Engineer: How does a small helical binder grip a sheet whose oily and aromatic side chains lie among charged ones?

Analyst: That is the problem posed by 30S ribosomal protein S6 from Phascolarctobacterium. Every structure and binding verdict here comes from computation, and none from experiment.

Engineer: The target is MRKEYEMVFIVKPIEKKQFEVAIQKIENIITDNGDDIKVTERWGKKHIAYQINGFNEGLFAFIIFQAEDKTVKNLEKMINHTDEIIQNMIIRKEMESSKQLYRLK

The starting binder, our first baseline, is MSEEEKKLVIEAIKELFEELKKLKTKEEKLKLLKDFKAFAEEQKKISPEVYKALMKVYSRGLAAIFMPPEEIEKDMEELIKKVQ

Co-folded model of the target and the binder:
């Protein structure tokens, strides 16, 4: 069953090629499972709230994709073995929610 | 977008990013962003242009989880400028 996921990830700010390679690695895992990439955005270099591995800046990217849960597990495994990616966050969209009462704060 | 729609988007940016600067935990920030996304989704049937703008604001808000308040402020100002 495919779900919508949103991912932010941060790459070491050493080489621009490392940033593009990291994006390609993530996109390949998604597409190799036959899943869909909806959006890829490159947000550039930004300061990080806490120093990570000696870096206080990172190259930020954002991906929206629709995938099976096993793809997310494969992404997490690959990220664990990829030194260039210093931080990530993957959020799953809720499956039932199009009629919510809401407000800001 | 109309001037009224721009004002709506600008107020939404300010409300979201000012609160993101104040919140202390990832969990609080994610709850706020979830509520913001729900607000953006409701706008889809009213104005697709506002919806698209708010979804870009939401995605930049997700990045703010990892940023210090000074960087969050810079992103807020940049987003407001783009709407104007």

What happens with glutamine in place of the binder's Leu30 and valine in place of its Ala63?

Analyst: That mutant scores far below the baseline. Gln30 keeps the contact with target Met89. Val63, in helix 3, adds target Val8 to alanine's partners, Trp43 and Phe60, but two nearby binder residues lose contacts. Crowding is plausible, though neither swap is isolated.

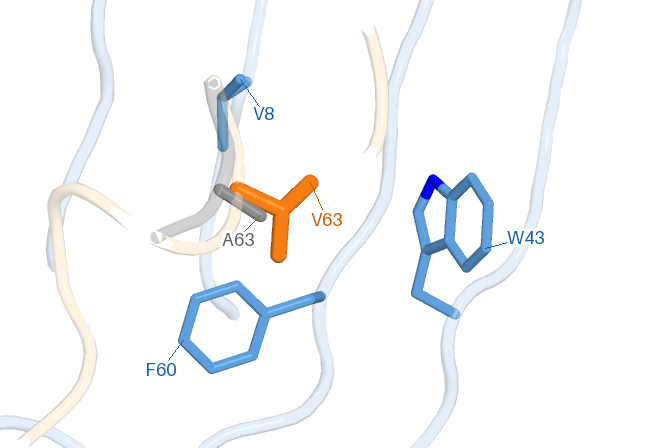
Valine in place of Ala63, with the old side chain gray, the new orange, and target Val8, Trp43 and Phe60 blue. Each close-up shows one of several predicted models, with close polar atoms joined by dashes; the text goes by what most predictions agree on, which may be fewer bonds.

Engineer: Tyrosine in place of Lys37, in helix 2?

Analyst: Predicted affinity decreases. Tyrosine lies against target Lys93 and removes a like-charge pairing, but gives up the salt bridge to target Glu6, which probably matters more.

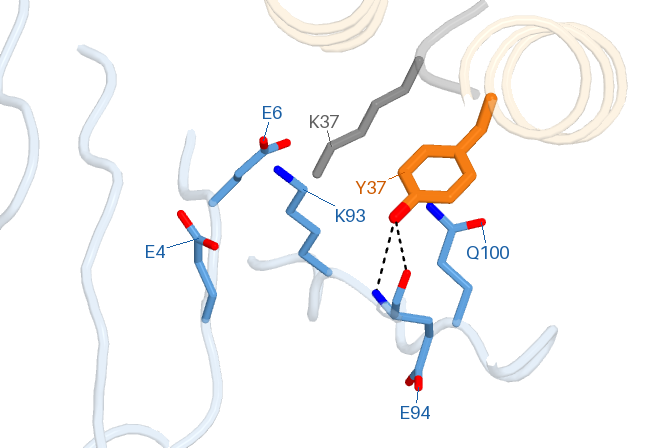
Tyrosine in place of Lys37, with target Glu6 and Lys93.

Engineer: Methionine in place of Tyr58, with proline in place of Arg60?

Analyst: A large predicted loss. Methionine drops the hydrogen bond to target Glu6. Proline still meets target Trp43, but may distort helix 3. Either could be responsible.

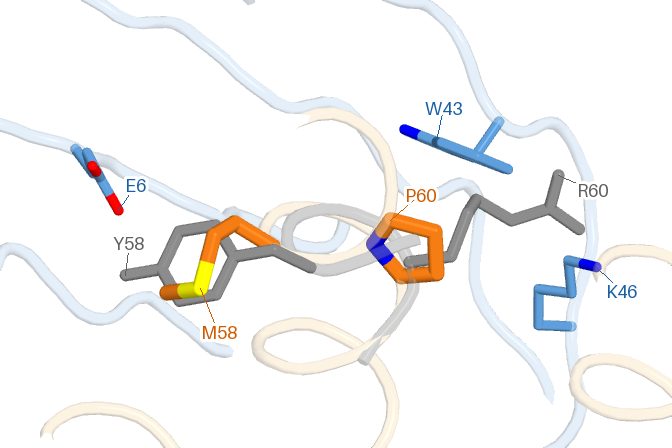
Methionine in place of Tyr58 and proline in place of Arg60, with target Glu6, Trp43 and Lys46.

Engineer: Tryptophan in place of Ala12 and tyrosine in place of Leu32?

Analyst: The mutant scores about level with the baseline, which stays. Ala12 only grazes target Leu104, Leu32 has no lasting partner, and neither new ring finds one.

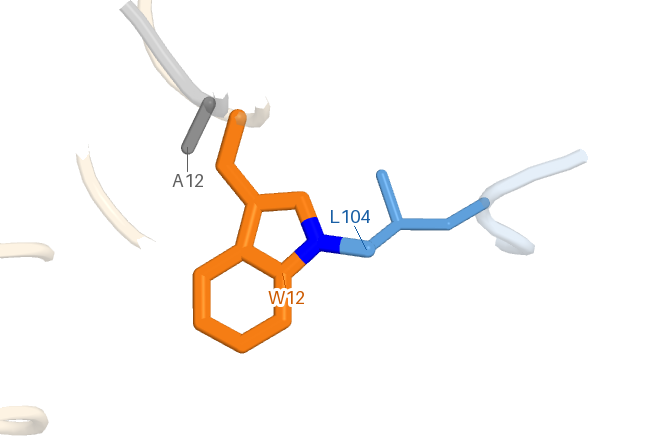
Tryptophan in place of Ala12, with target Leu104.

Engineer: Tyrosine in place of Phe66, in helix 3?

Analyst: The calculation disfavors it. Phenylalanine nestles among target Val8, Ile10, Phe60, Gln87 and Met89, and hydrogen-bonds through its backbone to target Ala49. Tyrosine keeps all but Val8, so its hydroxyl may fit this largely oily pocket poorly.

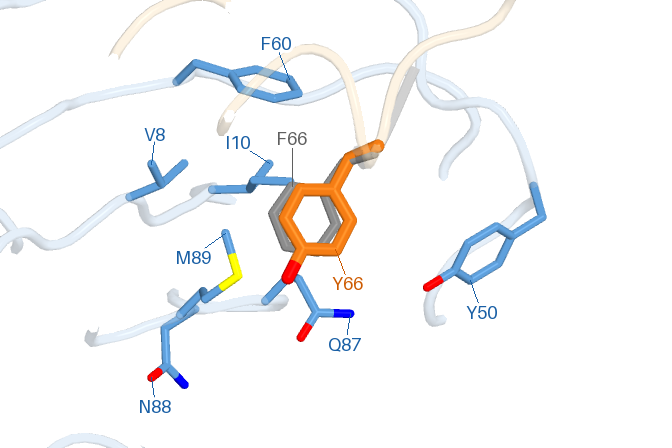
Tyrosine in place of Phe66, with target Val8, Ile10, Phe60, Gln87 and Met89.

Engineer: Phenylalanine in place of Asp35 and threonine in place of Phe39?

Analyst: Predicted affinity holds roughly steady, and neither swap is kept. Position 35 stays off the target, while position 39 loses target Tyr102, apparently a dispensable contact.

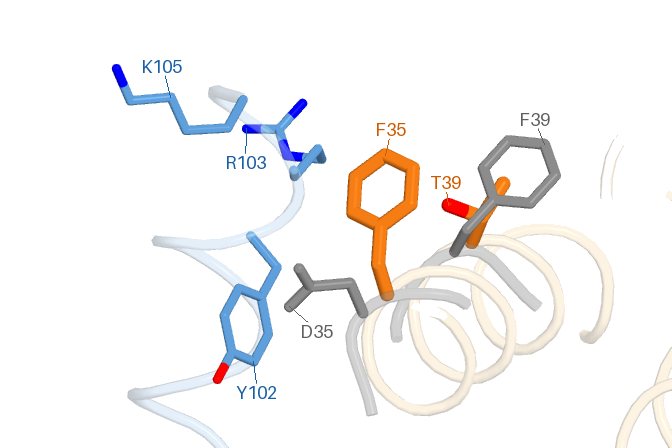
Phenylalanine in place of Asp35 and threonine in place of Phe39, with target Tyr102, Arg103 and Lys105.

Engineer: In helix 4, glutamine in place of Glu71 and glutamate in place of Asp75?

Analyst: The calculation is indifferent, so the baseline stands. Gln71 adds a hydrogen bond to the backbone of target His47, and Glu75 preserves the salt bridge to target Lys46. Elsewhere, binder Lys34 loses its bridge to target Glu94.

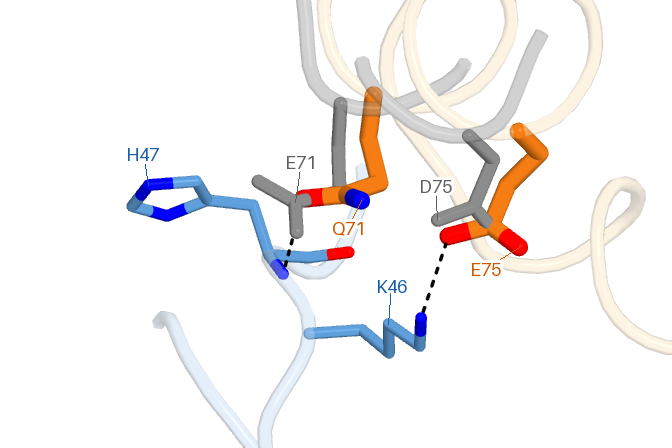
Glutamine in place of Glu71 and glutamate in place of Asp75, with target Lys46 and His47.

Engineer: Leucine in place of Phe66?

Analyst: It underperforms in silico. The backbone bond survives, but contacts with target Val8, Phe60 and Met89 vanish. Together with tyrosine, this suggests the pocket prefers a full, nonpolar ring.

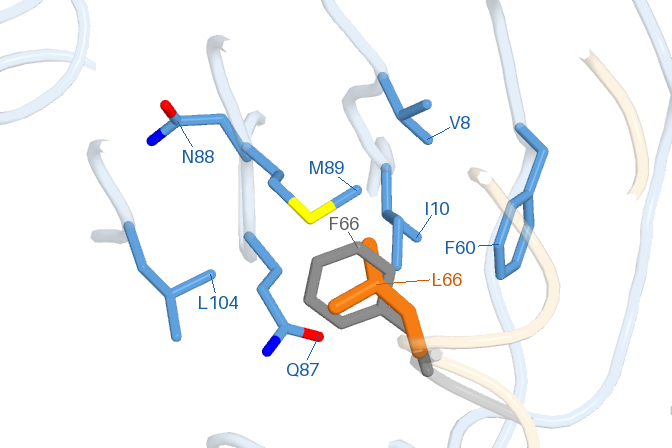
Leucine in place of Phe66, with target Val8, Ile10, Phe60, Gln87 and Met89.

Engineer: Glutamine in place of Glu71, alone?

Analyst: No real predicted change, and it isn't kept. The bond to target His47 appears again, and binder Glu78 pairs with target Lys46, but the loss of binder Lys34's salt bridge may offset them.

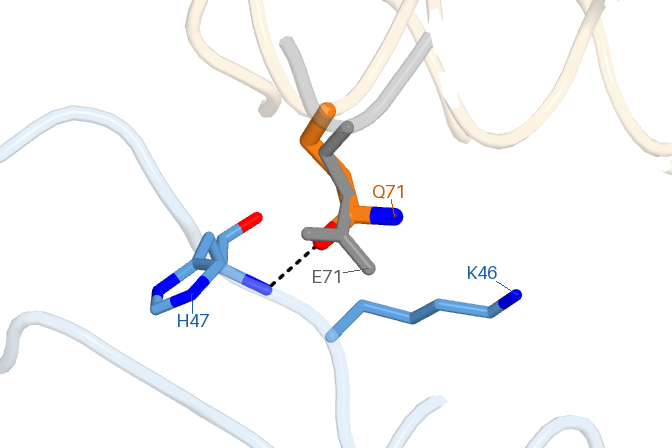
Glutamine in place of Glu71, with target Lys46 and His47.

Engineer: Tyrosine in place of Leu62 and arginine in place of Ala63?

Analyst: Predicted affinity decreases sharply. The originals rest on target Phe62, Met89, Ile91, Trp43 and Phe60. The mutant cannot be placed reliably, so its contacts are unknown; added bulk and polarity on an oily surface are likely causes.

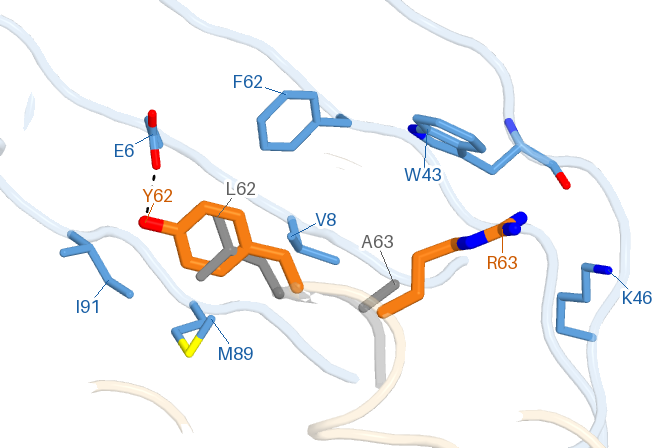
Tyrosine in place of Leu62 and arginine in place of Ala63, with target Trp43, Phe62, Met89 and Ile91.

Engineer: Lysine in place of Glu71?

Analyst: This one scores below the baseline. It retains target His47 but loses target Lys46. Since neutral glutamine is tolerated, repulsion between the lysines is a reasonable inference.

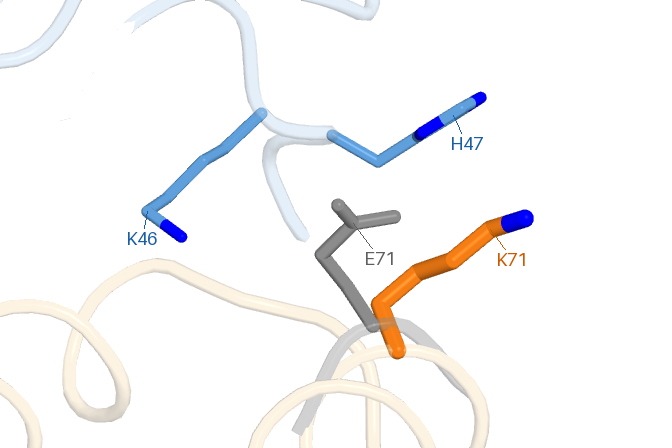
Lysine in place of Glu71, with target Lys46 and His47.

Engineer: Leucine in place of Asp75?

Analyst: It is strongly disfavored by the calculation. The salt bridge to target Lys46 disappears, and leucine finds no steady partner. Glutamate's tolerance here suggests that the negative charge is what counts.

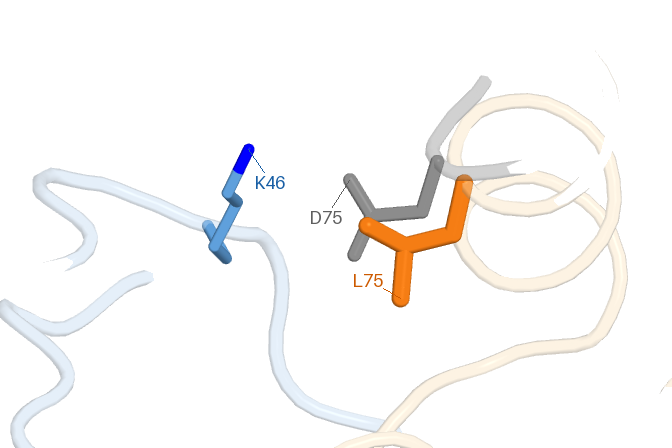
Leucine in place of Asp75, with target Lys46.

Engineer: Glycine in place of Ala63?

Analyst: A predicted gain, making this the new baseline. Alanine presses on target Trp43 and Phe60, whereas glycine only brushes them and Val8. Binder Glu71 gains the backbone bond to target His47. Removing the methyl may let the helix settle better, consistent with both larger residues faring badly in their pairs.

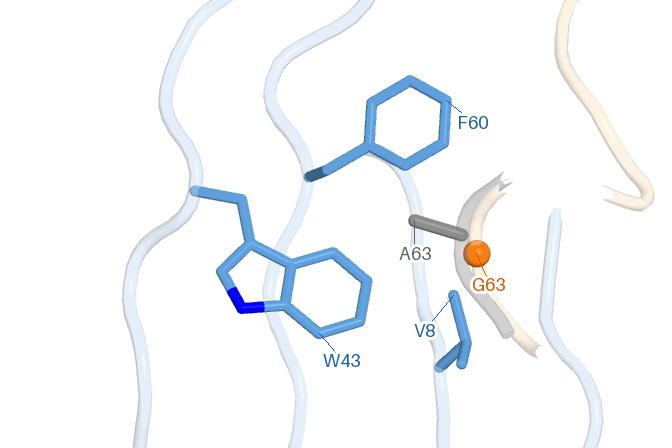
Glycine in place of Ala63, with target Val8, Trp43 and Phe60.

Engineer: Phenylalanine in place of Leu16, in helix 1?

Analyst: It underperforms the glycine baseline in silico. A faint contact with target Tyr102 goes, as does binder Lys26's with target Met89. These small changes don't clearly explain the result.

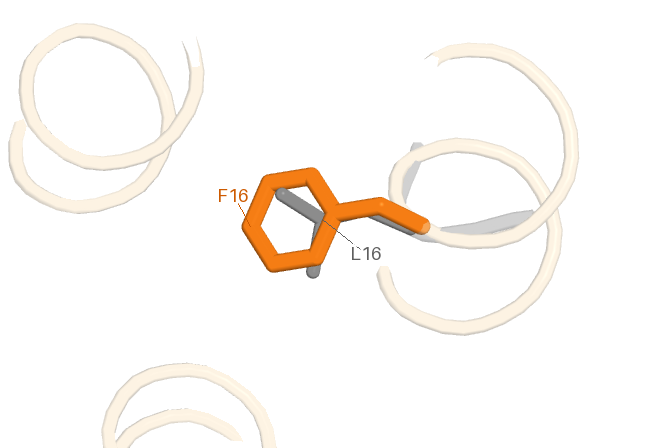
Phenylalanine in place of Leu16, with the old binder overlaid on the new pose and no target residue near enough to draw.

Engineer: Valine in place of Lys26 and alanine in place of Ser59?

Analyst: Predicted affinity increases, and both swaps join the baseline. Position 26 lets go of target Met89. Where serine meets only target Phe62, alanine also reaches Trp43. A methyl plausibly suits those rings better than a hydroxyl, but the credit can't be divided.

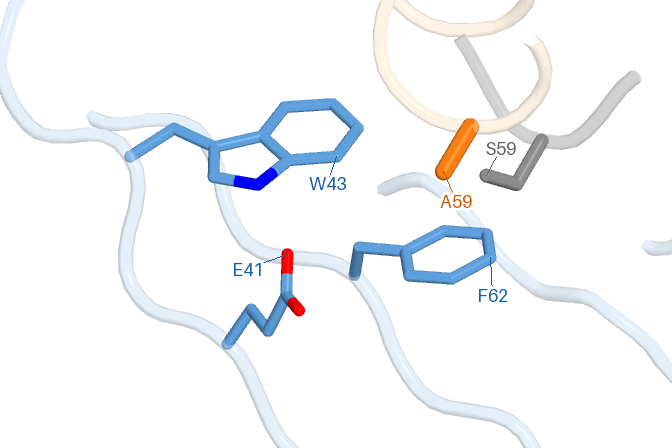
Alanine in place of Ser59, with target Glu41, Trp43 and Phe62.

Engineer: Arginine in place of Tyr58, with glutamine in place of Glu71?

Analyst: The pair scores above the baseline and is carried forward. Arginine turns tyrosine's hydrogen bond with target Glu6 into a salt bridge, while binder Lys37 loses its own. Gln71 keeps the backbone bond to target His47, and binder Glu78 pairs with target Lys46. Glutamine's earlier neutrality points toward arginine, though that was on a different baseline.

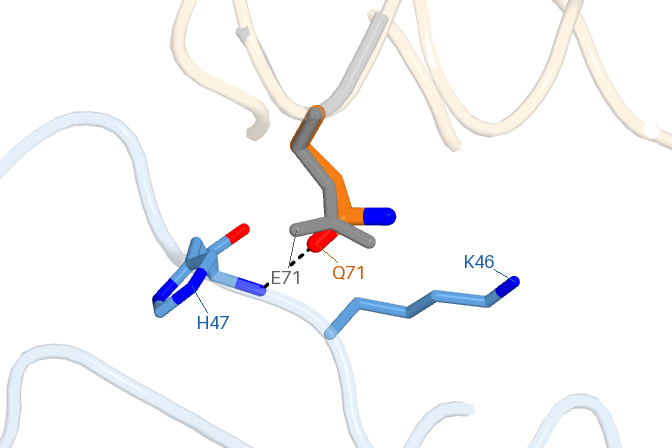
Glutamine in place of Glu71, with target Lys46 and His47.

Engineer: Lysine in place of Arg60 and leucine in place of the loop's Met67?

Analyst: The result is a predicted loss. Lys60 still meets target Trp43, and Leu67 still meets target Lys46 and Phe60. However, helix 4 sheds contacts with target Lys46 and His47, including binder Glu78's salt bridge, so the cost may be indirect.

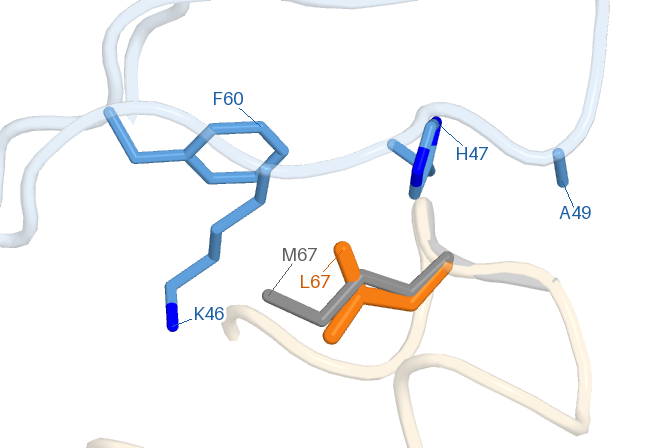
Leucine in place of Met67, with target Lys46, His47, Ala49 and Phe60.

Engineer: Tyrosine in place of Arg58 and methionine in place of Gln71?

Analyst: This mutant is disfavored by the calculation. Position 58 returns to hydrogen bonding with target Glu6, and binder Lys37 regains its bridge there. Methionine still lies against target Lys46 and His47 but loses the backbone bond. Either swap could explain the decline.

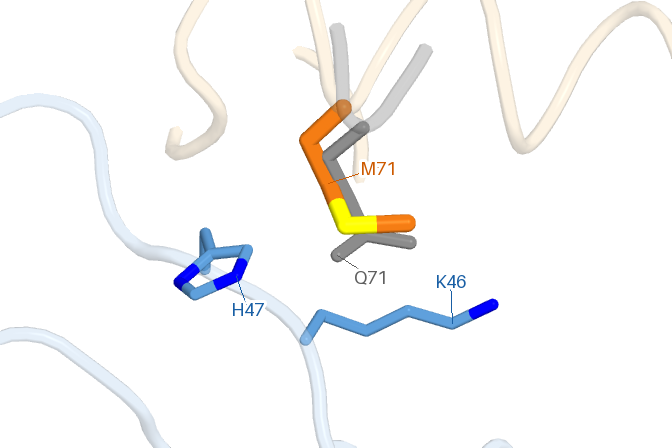
Methionine in place of Gln71, with target Lys46 and His47.

Engineer: Which design comes out best overall?

Analyst: The one carrying Val26, Arg58, Ala59, Gly63 and Gln71. It scores far above the start, with a confidently modelled interface.

Its sequence is MSEEEKKLVIEAIKELFEELKKLKTVEEKLKLLKDFKAFAEEQKKISPEVYKALMKVRARGLGAIFMPPEQIEKDMEELIKKVQ

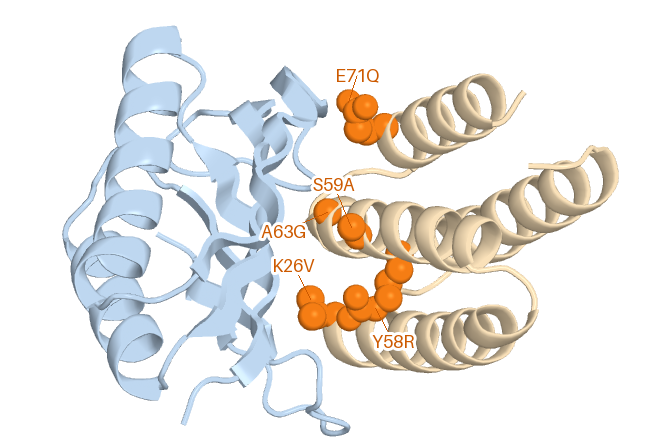
The whole final complex, with the target pale blue, the binder pale orange, and side chains that differ from the start as orange spheres.

Engineer: So what does this target want from a binder?

Analyst: The predictions favor a close-fitting helix 3. Binder Phe66 fills the pocket around target Val8, Ile10 and Phe60, and binder Leu62 covers target Met89 and Ile91. Facing target Trp43, small residues do best: glycine at 63 and probably alanine at 59.

Around that core, they favor an acid at binder position 75 for target Lys46, probably arginine at 58 for target Glu6, and glutamine or glutamate at 71 for the backbone of target His47. They argue against lysine at 71, losing the charge at 75, tyrosine or leucine at 66, and probably bulk at 63 or proline within helix 3. Large rings added away from the interface bring no predicted gain.